Tuning an antibody against a Thoeris anti-defense 2-like protein

The target is a Thoeris anti-defense 2-like domain-containing protein, or possibly one domain of it. The site combines a helix near the N-terminus, the loop that follows, nearby strands and the C-terminal tail.

Target sequence: MNIGEAIQALKSGKRVTREGWNGRGMFLILAGGYKVKKADLRAGGPINAEFLESRGLEEMEILPHIDMWTVNAHGRQAYLPGWLASQTDMLSEDWMIVE

Starting antibody Fv: VH: EVQLVQSGAEVKKPGASVKVSCKASGYTFTSYFSYWVRQAPGQGLEWIGEIFPSVGLKNFNEKFKSRATLTVDTSTSTAYLELSSLRSEDTAVYYCARNSMPEYWGQGTLVTVSS VL: DIQMTQSPSSLSASVGDRVTITCKASQNFFNNLAWFQQKPGKAPKGLIRSGSTLLSGVPSRFSGSGSGTDFTLTISSLQPEDFATYYCQQQSNTSSTFGQGTKVEIK

Computed backbone of the complex, before any changes:
């Protein structure tokens, strides 16, 4: 698949990967696209109820975004909120649905 | 403007096959998963399978895998479900749907299997 | 296959009531859970995707929550037009399963 097809598969609730990532168990998933009420925010987080109150807001939108299940610098499985696509990723044609 | 228009109702005898069509309009047909669902009278929804036309990917509910065939005609933006070796318990309304945000559903096709 | 168990199978409620429907999966499927409304003689209508994302044009009284294997659809203030059967659907990368359905009856 190309990147366009991979994005459509993500929007269909599929997890996607590249051929070279699949052997390492790495994949992308679509997340976000909802609102969080001020009362539901974690105390002590960087965007918290006090911050929303200072802006006169009762809620905030979590925009749709792509997250990555990946491998960290120590070789351990990890979750990356907010995948940053490289030019190579965007132009690749080896995108596939995780099996 | 997105529309999924299905073929008309069918009456079949046990052992026959049926082919239901689903014509898509208002979107790039090949770029979306299409899936098929059926609903027997008074019963719940049952997923049959899906197809992603641009890459030819198909997935099936194991219950139907030996009897169901999913195909597409990209020149007419039409998906097809063929179900073979029909039984009376295959009597149901058959729906096609586009799998993405937002989903769109066809109007349904009643298939009646009676001896 | 991932089994989806909805509860209750039916319920009766009055206009204005808070209604809660639960859906339980036999295993994790990365929160790709949708909720549908179906009225008699009609195709299902999507309400929620990805466990909690409200679809366009769906009233804000509908909400979804949960993660992992346990998911909930909530109608905060039941309206007469909400008389319907509700289904959850999980979608894995290779298969999909609907719950058995929950019929909501208005008193």
């Amino acid at each position: 698949m190309n990147i366009g097809e991979a994005i459509q598969a993500l929007k269909s609730g599929k997890r996607v990967t590249r051929e070279g990532w699949n052997g390492r168990g790495m994949f992308l998933i679509l997340a976000g696209g909802y609102k969080v009420k001020k009362a539901d925010l974690r105390a002590g987080g960087p965007i918290n109820a006090e911050f929303l109150e200072s802006r006169g807001l009762e809620e905030m939108e979590i925009l749709p975004h792509i997250d990555m299940w990946t491998v960290n610098a120590h070789g351990r499985q990890a979750y990356l909120p907010g995948w940053l696509a490289s030019q190579t990723d965007m132009l690749s044609e080896d995108w596939m649905i995780v099996e | 403007e997105v529309q999924l228009v299905q073929s008309g109702a069918e009456v079949k005898k046990p052992g026959a096959s049926v082919k239901v069509s689903c014509k898509a309009s208002g979107y790039t047909f090949t770029s979306y998963f299409s899936y098929w669902v059926r609903q027997a009278p008074g019963q719940g929804l049952e997923w049959i399978g899906e197809i992603f036309p641009s890459v030819g990917l198909k997935n099936f509910n194991e219950k139907f895998k030996s009897r169901a065939t999913l195909t597409v005609d990209t020149s007419t933006s039409t998906a097809y479900l063929e179900l073979s070796s029909l039984r009376s318990e295959d009597t149901a309304v058959y729906y096609c749907a586009r799998n993405s945000m937002p989903e769109y559903w066809g109007q349904g096709t009643l298939v009646t299997v009676s001896s | 296959d991932i089994q989806m168990t909805q509860s209750p199978s039916s319920l009766s409620a009055s206009v204005g009531d808070r209604v809660t429907i639960t859906c339980k999966a036999s295993q994790n499927f990365f929160n790709n859970l949708a909720w549908f409304q179906q009225k008699p003689g009609k195709a299902p209508k999507g309400l929620i995707r990805s466990g909690s994302t409200l679809l366009s044009g769906v009233p804000s009284r509908f909400s979804g929550s949960g993660s992992g294997t346990d998911f909930t659809l909530t109608i905060s203030s039941l309206q007469p037009e909400d008389f319907a059967t509700y289904y959850c659907q999980q979608q894995s990368n290779t298969s999909s399963t609907f719950g058995q359905g929950t019929k909501v009856e208005i008193k």

Every structure and outcome here is a computed estimate, and none has been measured. Numbering runs sequentially along each chain. Antibody residues carry a VH or VL label, and unlabelled residues are the target's. Each design is built on and compared with the reference, the best design so far.

True or false: relative to the starting design, VL Q91N would favor binding. Prediction: false, it would disfavor binding. VL Q91, in CDR-L3, only grazes S12. Asparagine keeps the amide on a shorter arm, but the model cannot place this variant reliably, and so light a contact does not explain the loss.

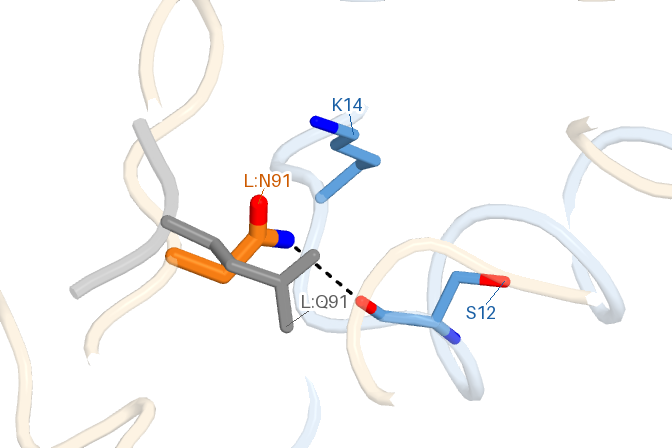
VL Q91N near S12 and K14, with the old side chain gray, the new one orange and target residues blue. Here and below, any dashes link polar atoms that lie close in one sampled model; the discussion ignores those that don't recur across predictions.

Is VH F52K with VL F30Y expected to increase affinity? Prediction: no, a large decrease is expected. VH F52 in CDR-H2 rests against M1 and E5, and VL F30 in CDR-L1 against R15 and F27. The variant's pose is uncertain. Lysine could in principle pair with E5, but it gives up a broad ring surface, which may matter more.

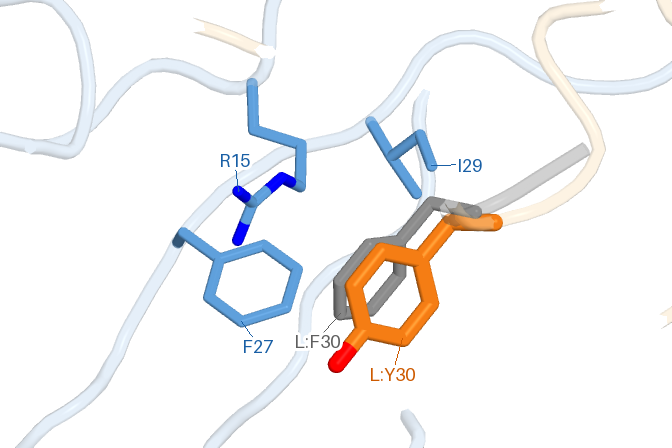
VL F30Y beside R15, F27 and I29, with the variant laid onto the earlier design's pose.

Does VL F30Y alone lose affinity? Prediction: yes, affinity is lost. Tyrosine adds just a hydroxyl to the ring lying on R15 and F27, yet no dependable pose emerges. A polar tip may suit this partly greasy patch poorly. The loss is smaller than in the previous design, suggesting that VH F52K does harm too.

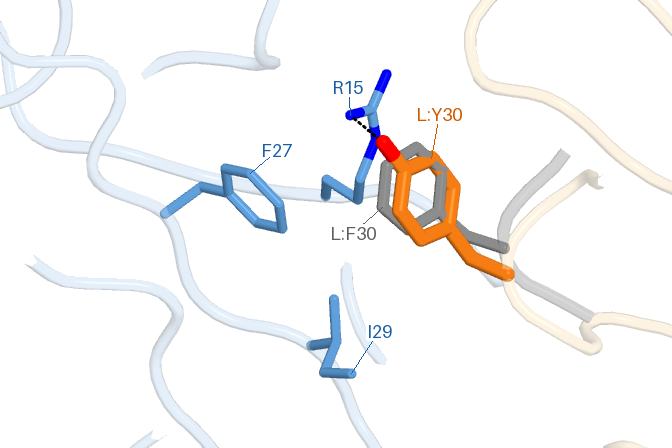
VL F30Y with R15, F27 and I29.

Does VH S31L/F33W with VL N32H give better affinity than the reference? Prediction: no, far poorer affinity. In CDR-H1, VH S31 brushes Q8 while VH F33 nestles among A9, S12, K14 and I97. In CDR-L1, VL N32 hydrogen-bonds to the G13 backbone. All the replacements are bulkier, so crowding is plausible, but the unresolved pose singles out none of them.

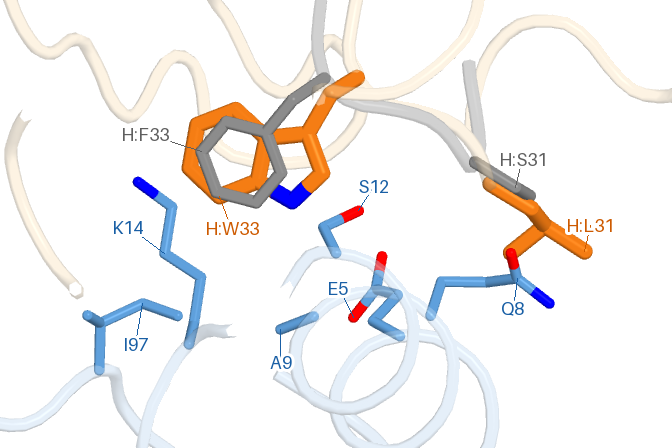
VH S31L/F33W with E5, Q8, A9, S12, K14 and I97.

True or false: VH V55T with VL F30Y/S52G would favor binding. Prediction: false, it would disfavor binding. VH V55 in CDR-H2 leans on M1, a nonpolar partner, and threonine makes it more polar. VL S52 in CDR-L2 skims Y34, and glycine removes its side chain. The pose is again uncertain, and since VL F30Y is unfavorable alone, the other mutations are hard to judge.

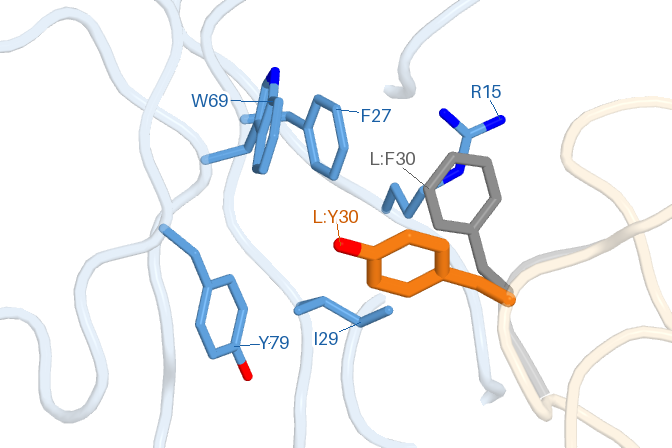
VL F30Y with R15, F27, I29, W69 and Y79, the variant overlaid on the earlier design's pose.

Is VH E50W/L57N with VL R49I expected to increase affinity? Prediction: no, a large decrease is expected. In CDR-H2, VH E50 forms a salt bridge with K14 and VH L57 lightly touches I97. The framework residue VL R49 has no lasting target contact. The variant has no reliable placement, and losing the charge pair is the obvious suspect.

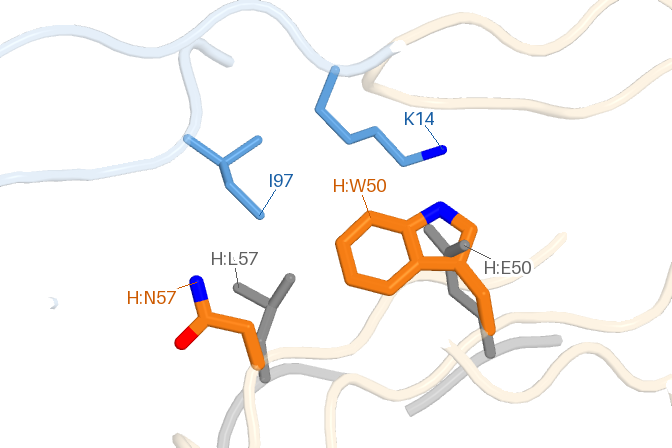
VH E50W/L57N with K14 and I97.

Does VH E50W alone lose affinity? Prediction: yes, a great deal is lost. This mutation is enough to leave the pose unresolved. Tryptophan removes the negative charge facing K14 and puts a large ring in its place, and either change could be costly.

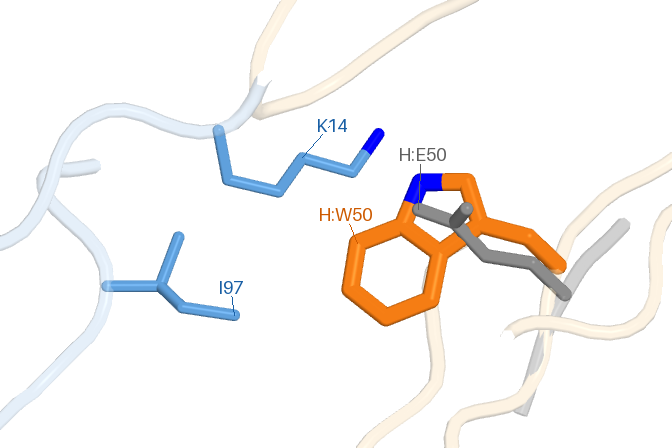
VH E50W with K14 and I97.

Does VL S52W give better affinity than the reference? Prediction: yes, better affinity. Serine scarcely reaches Y34, whereas tryptophan settles against it. The broad indole probably helps by covering an aromatic surface that serine leaves unused. VH M101 also gains contact with L30. This design becomes the reference.

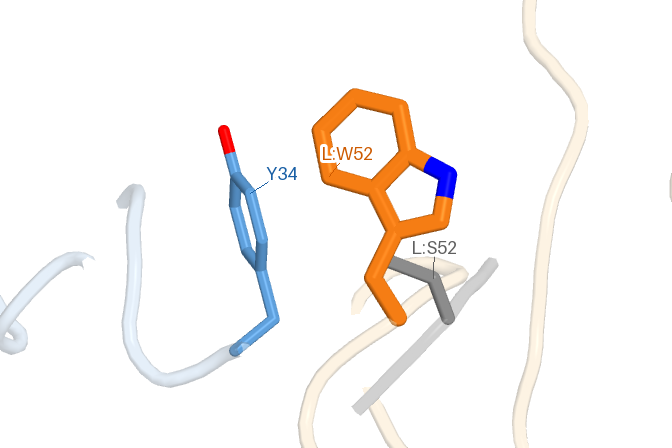
VL S52W with Y34.

True or false: VH S31T/Y32E/G56N would favor binding. Prediction: true. Packing against Q8 shifts along CDR-H1: VH T31, with its extra methyl, now sits against it, while VH E32 largely gives up the tyrosine's contact. VH position 56 in CDR-H2 makes no persistent contact before or after.

Elsewhere, VL N93 gains contact with V98, but VH N99 loses its hydrogen bond to the S12 backbone and VH M101 leaves L30. These trades do not clearly explain the gain. All three mutations join the reference.

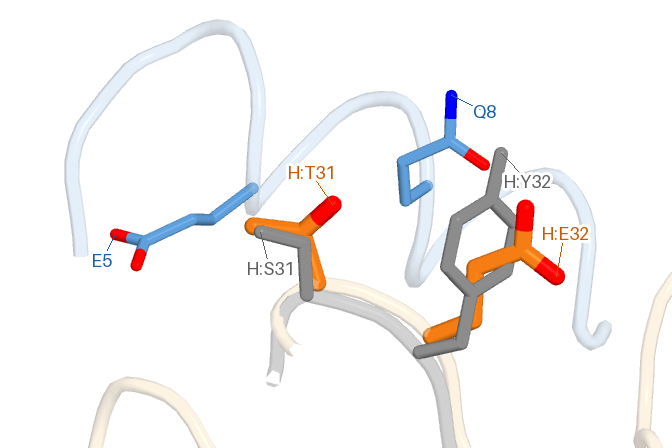
VH S31T/Y32E with E5 and Q8.

Is VH L57F with VL F30P/N93G expected to increase affinity? Prediction: no, a large decrease is expected. VH F57 keeps the leucine's contact with I97 and adds E99, and VH S100 engages S12. But VL P30 only grazes R15, where phenylalanine covered R15, F27 and I29. In CDR-L3, VL G93 keeps a backbone hydrogen bond to K14 but loses the asparagine's packing and its bonds to the R15 and V98 backbones. The VL losses likely outweigh the VH gains.

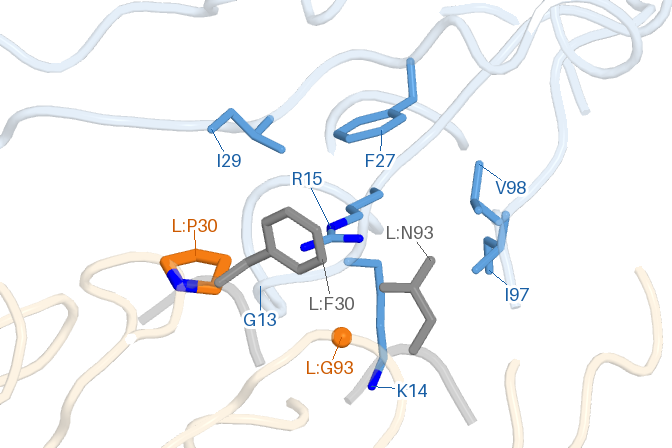
VL F30P/N93G with G13, K14, R15, F27, I29, I97 and V98.

Does the VL F30Y/N93D variant lose affinity? Prediction: yes, affinity is lost. VL D93 gains a salt bridge with R15 and still bonds to its backbone, but loses V98 and the packing against K14. Unlike asparagine, aspartate has no side-chain hydrogen bond donor, which may explain the missing V98 bond. VL Y30 also slips off its patch, so the blame cannot be divided.

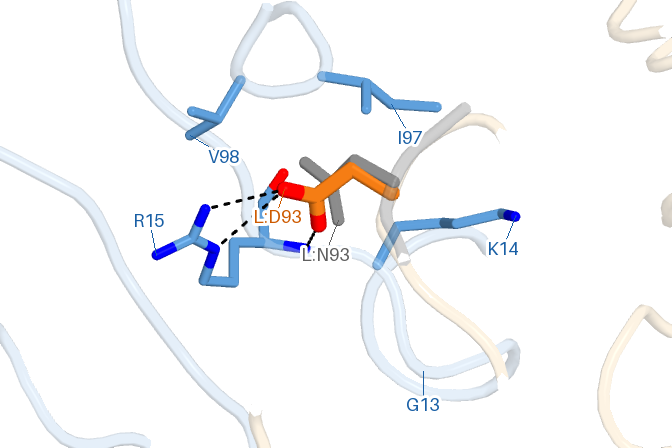
VL N93D with G13, K14, R15, I97 and V98.

Does VH S100V with VL T53V/S92I give better affinity than the reference? Prediction: no, poorer affinity. VH V100 in CDR-H3 makes fuller contact with S12, and VL I92 in CDR-L3 brushes K14 just as serine does. In CDR-L2, VL V53 lacks the threonine hydroxyl and loses both the hydrogen bond to the G33 backbone and close packing there. That is the likeliest cost, though it is not tested alone.

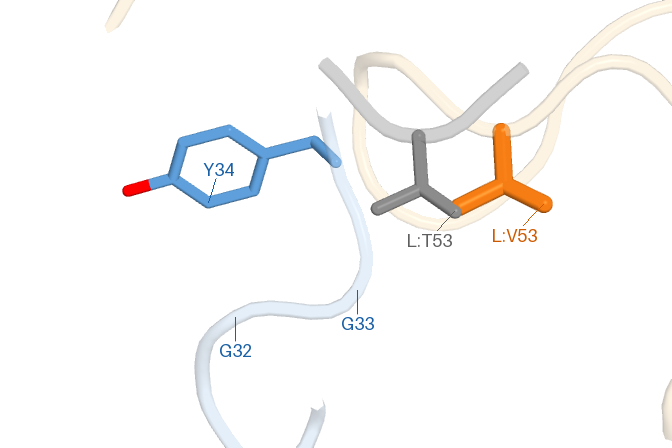
VL T53V with G32, G33 and Y34.

True or false: VH F52I would favor binding. Prediction: false, it would strongly disfavor binding. The phenylalanine lies against E5 in the reference, while the isoleucine variant cannot be placed with confidence. Together with the earlier lysine result, this suggests that the flat ring matters, beyond simply being hydrophobic.

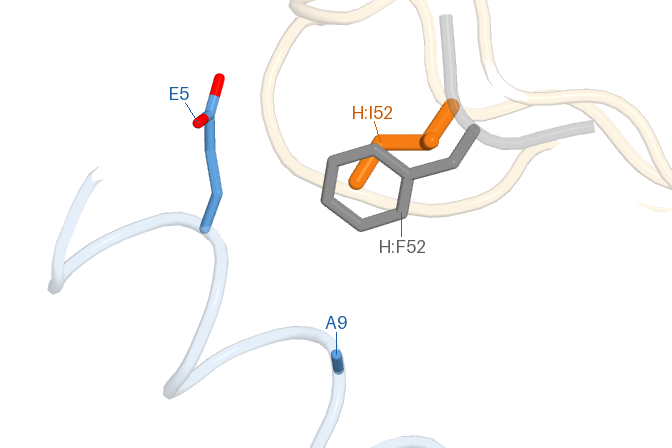
VH F52I with E5 and A9.

Is VH E32L/F33M/S100K expected to increase affinity? Prediction: no, a large decrease is expected. VH E32 and VH S100 touch Q8 and S12 only lightly, while VH F33 fits against S12, K14 and I97. No trustworthy pose results. Flexible methionine may replace the ring poorly, and the new lysine could repel K14, but neither effect is isolated.

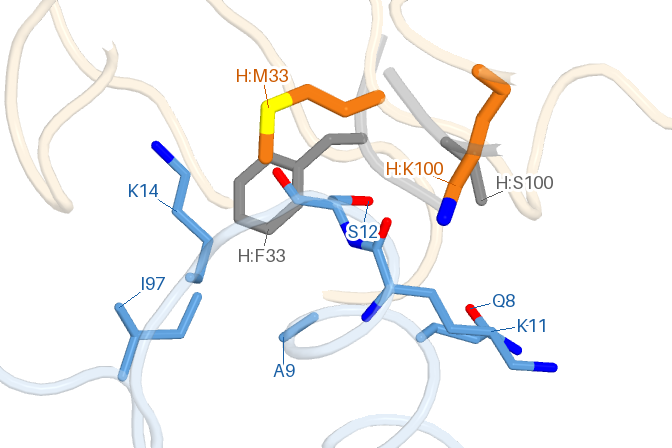
VH F33M/S100K with Q8, A9, K11, S12, K14 and I97.

Does the VL N32Q/Q91N variant lose affinity? Prediction: no, it gains affinity. VL Q32 stays against G13 but gives up the hydrogen bond to its backbone. VL N91 hydrogen-bonds to the S12 backbone and to K14, and packs against K14, where glutamine only skims both. VH S100 also bonds to S12, while VL N93 loses packing with V98.

VL Q91N alone is unfavorable in the starting design, so its value seems to depend on VL N32Q, the intervening mutations, or both. The pair joins the reference.

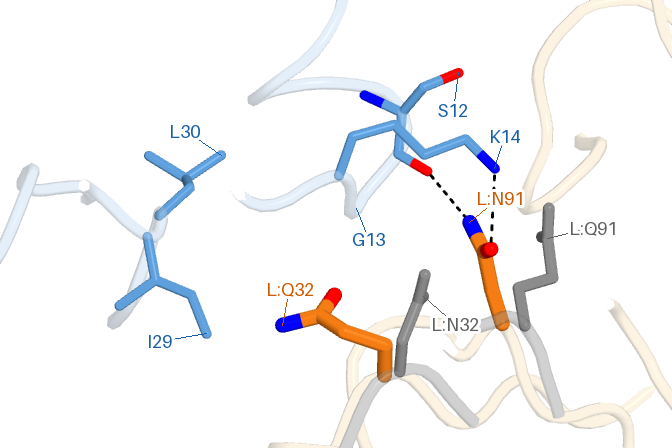
VL N32Q/Q91N with S12, G13, K14, I29 and L30.

Does VH T31S with VL F30Y/N93G give better affinity than the reference? Prediction: no, far poorer affinity. VH position 31 is marginal with either residue, and this time VL Y30 keeps the contacts with R15, F27 and I29. VL G93, however, again loses its packing and the bonds to R15 and V98, probably the main cost. VH N99 and VH S100 also lose hydrogen bonds to S12, and VH F33 leaves A9. New contacts from VH M101 to S12 and VL Q32 to I29 evidently do not compensate.

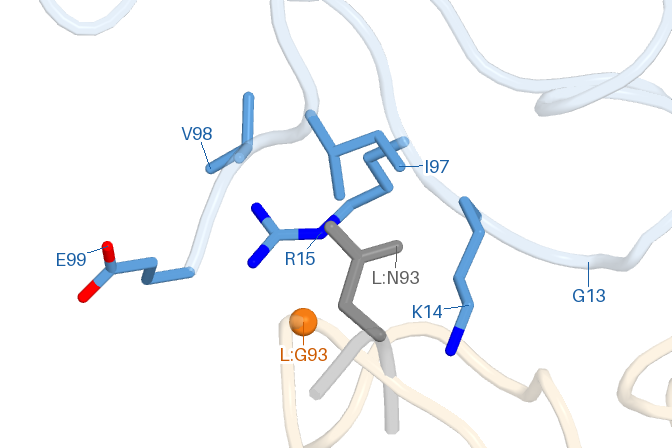
VL N93G with G13, K14, R15, I97, V98 and E99.

The best design overall carries VH S31T/Y32E/G56N and VL N32Q/S52W/Q91N. It is predicted to bind far better than the start, with moderate confidence in the modelled interface.

Final sequence: VH: EVQLVQSGAEVKKPGASVKVSCKASGYTFTTEFSYWVRQAPGQGLEWIGEIFPSVNLKNFNEKFKSRATLTVDTSTSTAYLELSSLRSEDTAVYYCARNSMPEYWGQGTLVTVSS VL: DIQMTQSPSSLSASVGDRVTITCKASQNFFNQLAWFQQKPGKAPKGLIRSGWTLLSGVPSRFSGSGSGTDFTLTISSLQPEDFATYYCQQNSNTSSTFGQGTKVEIK

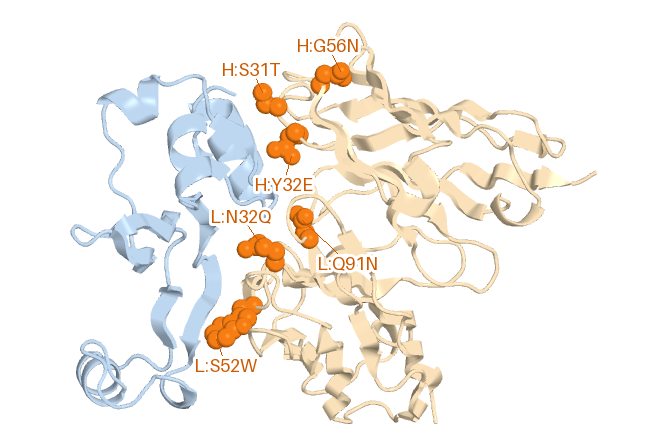
The whole final complex, with the target pale blue, the binder pale orange and side chains that differ from the start as orange spheres.

The predictions favor a polar core around S12 and K14. An acid at VH 50 pairs with K14, while small hydrogen-bonding side chains at VH 99, VH 100 and, in the final context, VL 91 gather around S12. Asparagine at VL 93 ties the R15 and V98 backbones together, and threonine at VL 53 bonds to the G33 backbone.

Around that core, they favor aromatic rings: phenylalanine at VH 33 over S12, K14 and I97, at VH 52 against the helix at E5, and at VL 30 on R15, F27 and I29. Tryptophan at VL 52, against Y34, is the one gain traceable to a single mutation.

The clearest things to avoid, each predicted to weaken binding on its own, are tryptophan at VH 50, isoleucine at VH 52 and tyrosine at VL 30. Replacing VH F33, VL T53 or VL N93 also looks unfavorable, although that evidence comes only from combined mutations.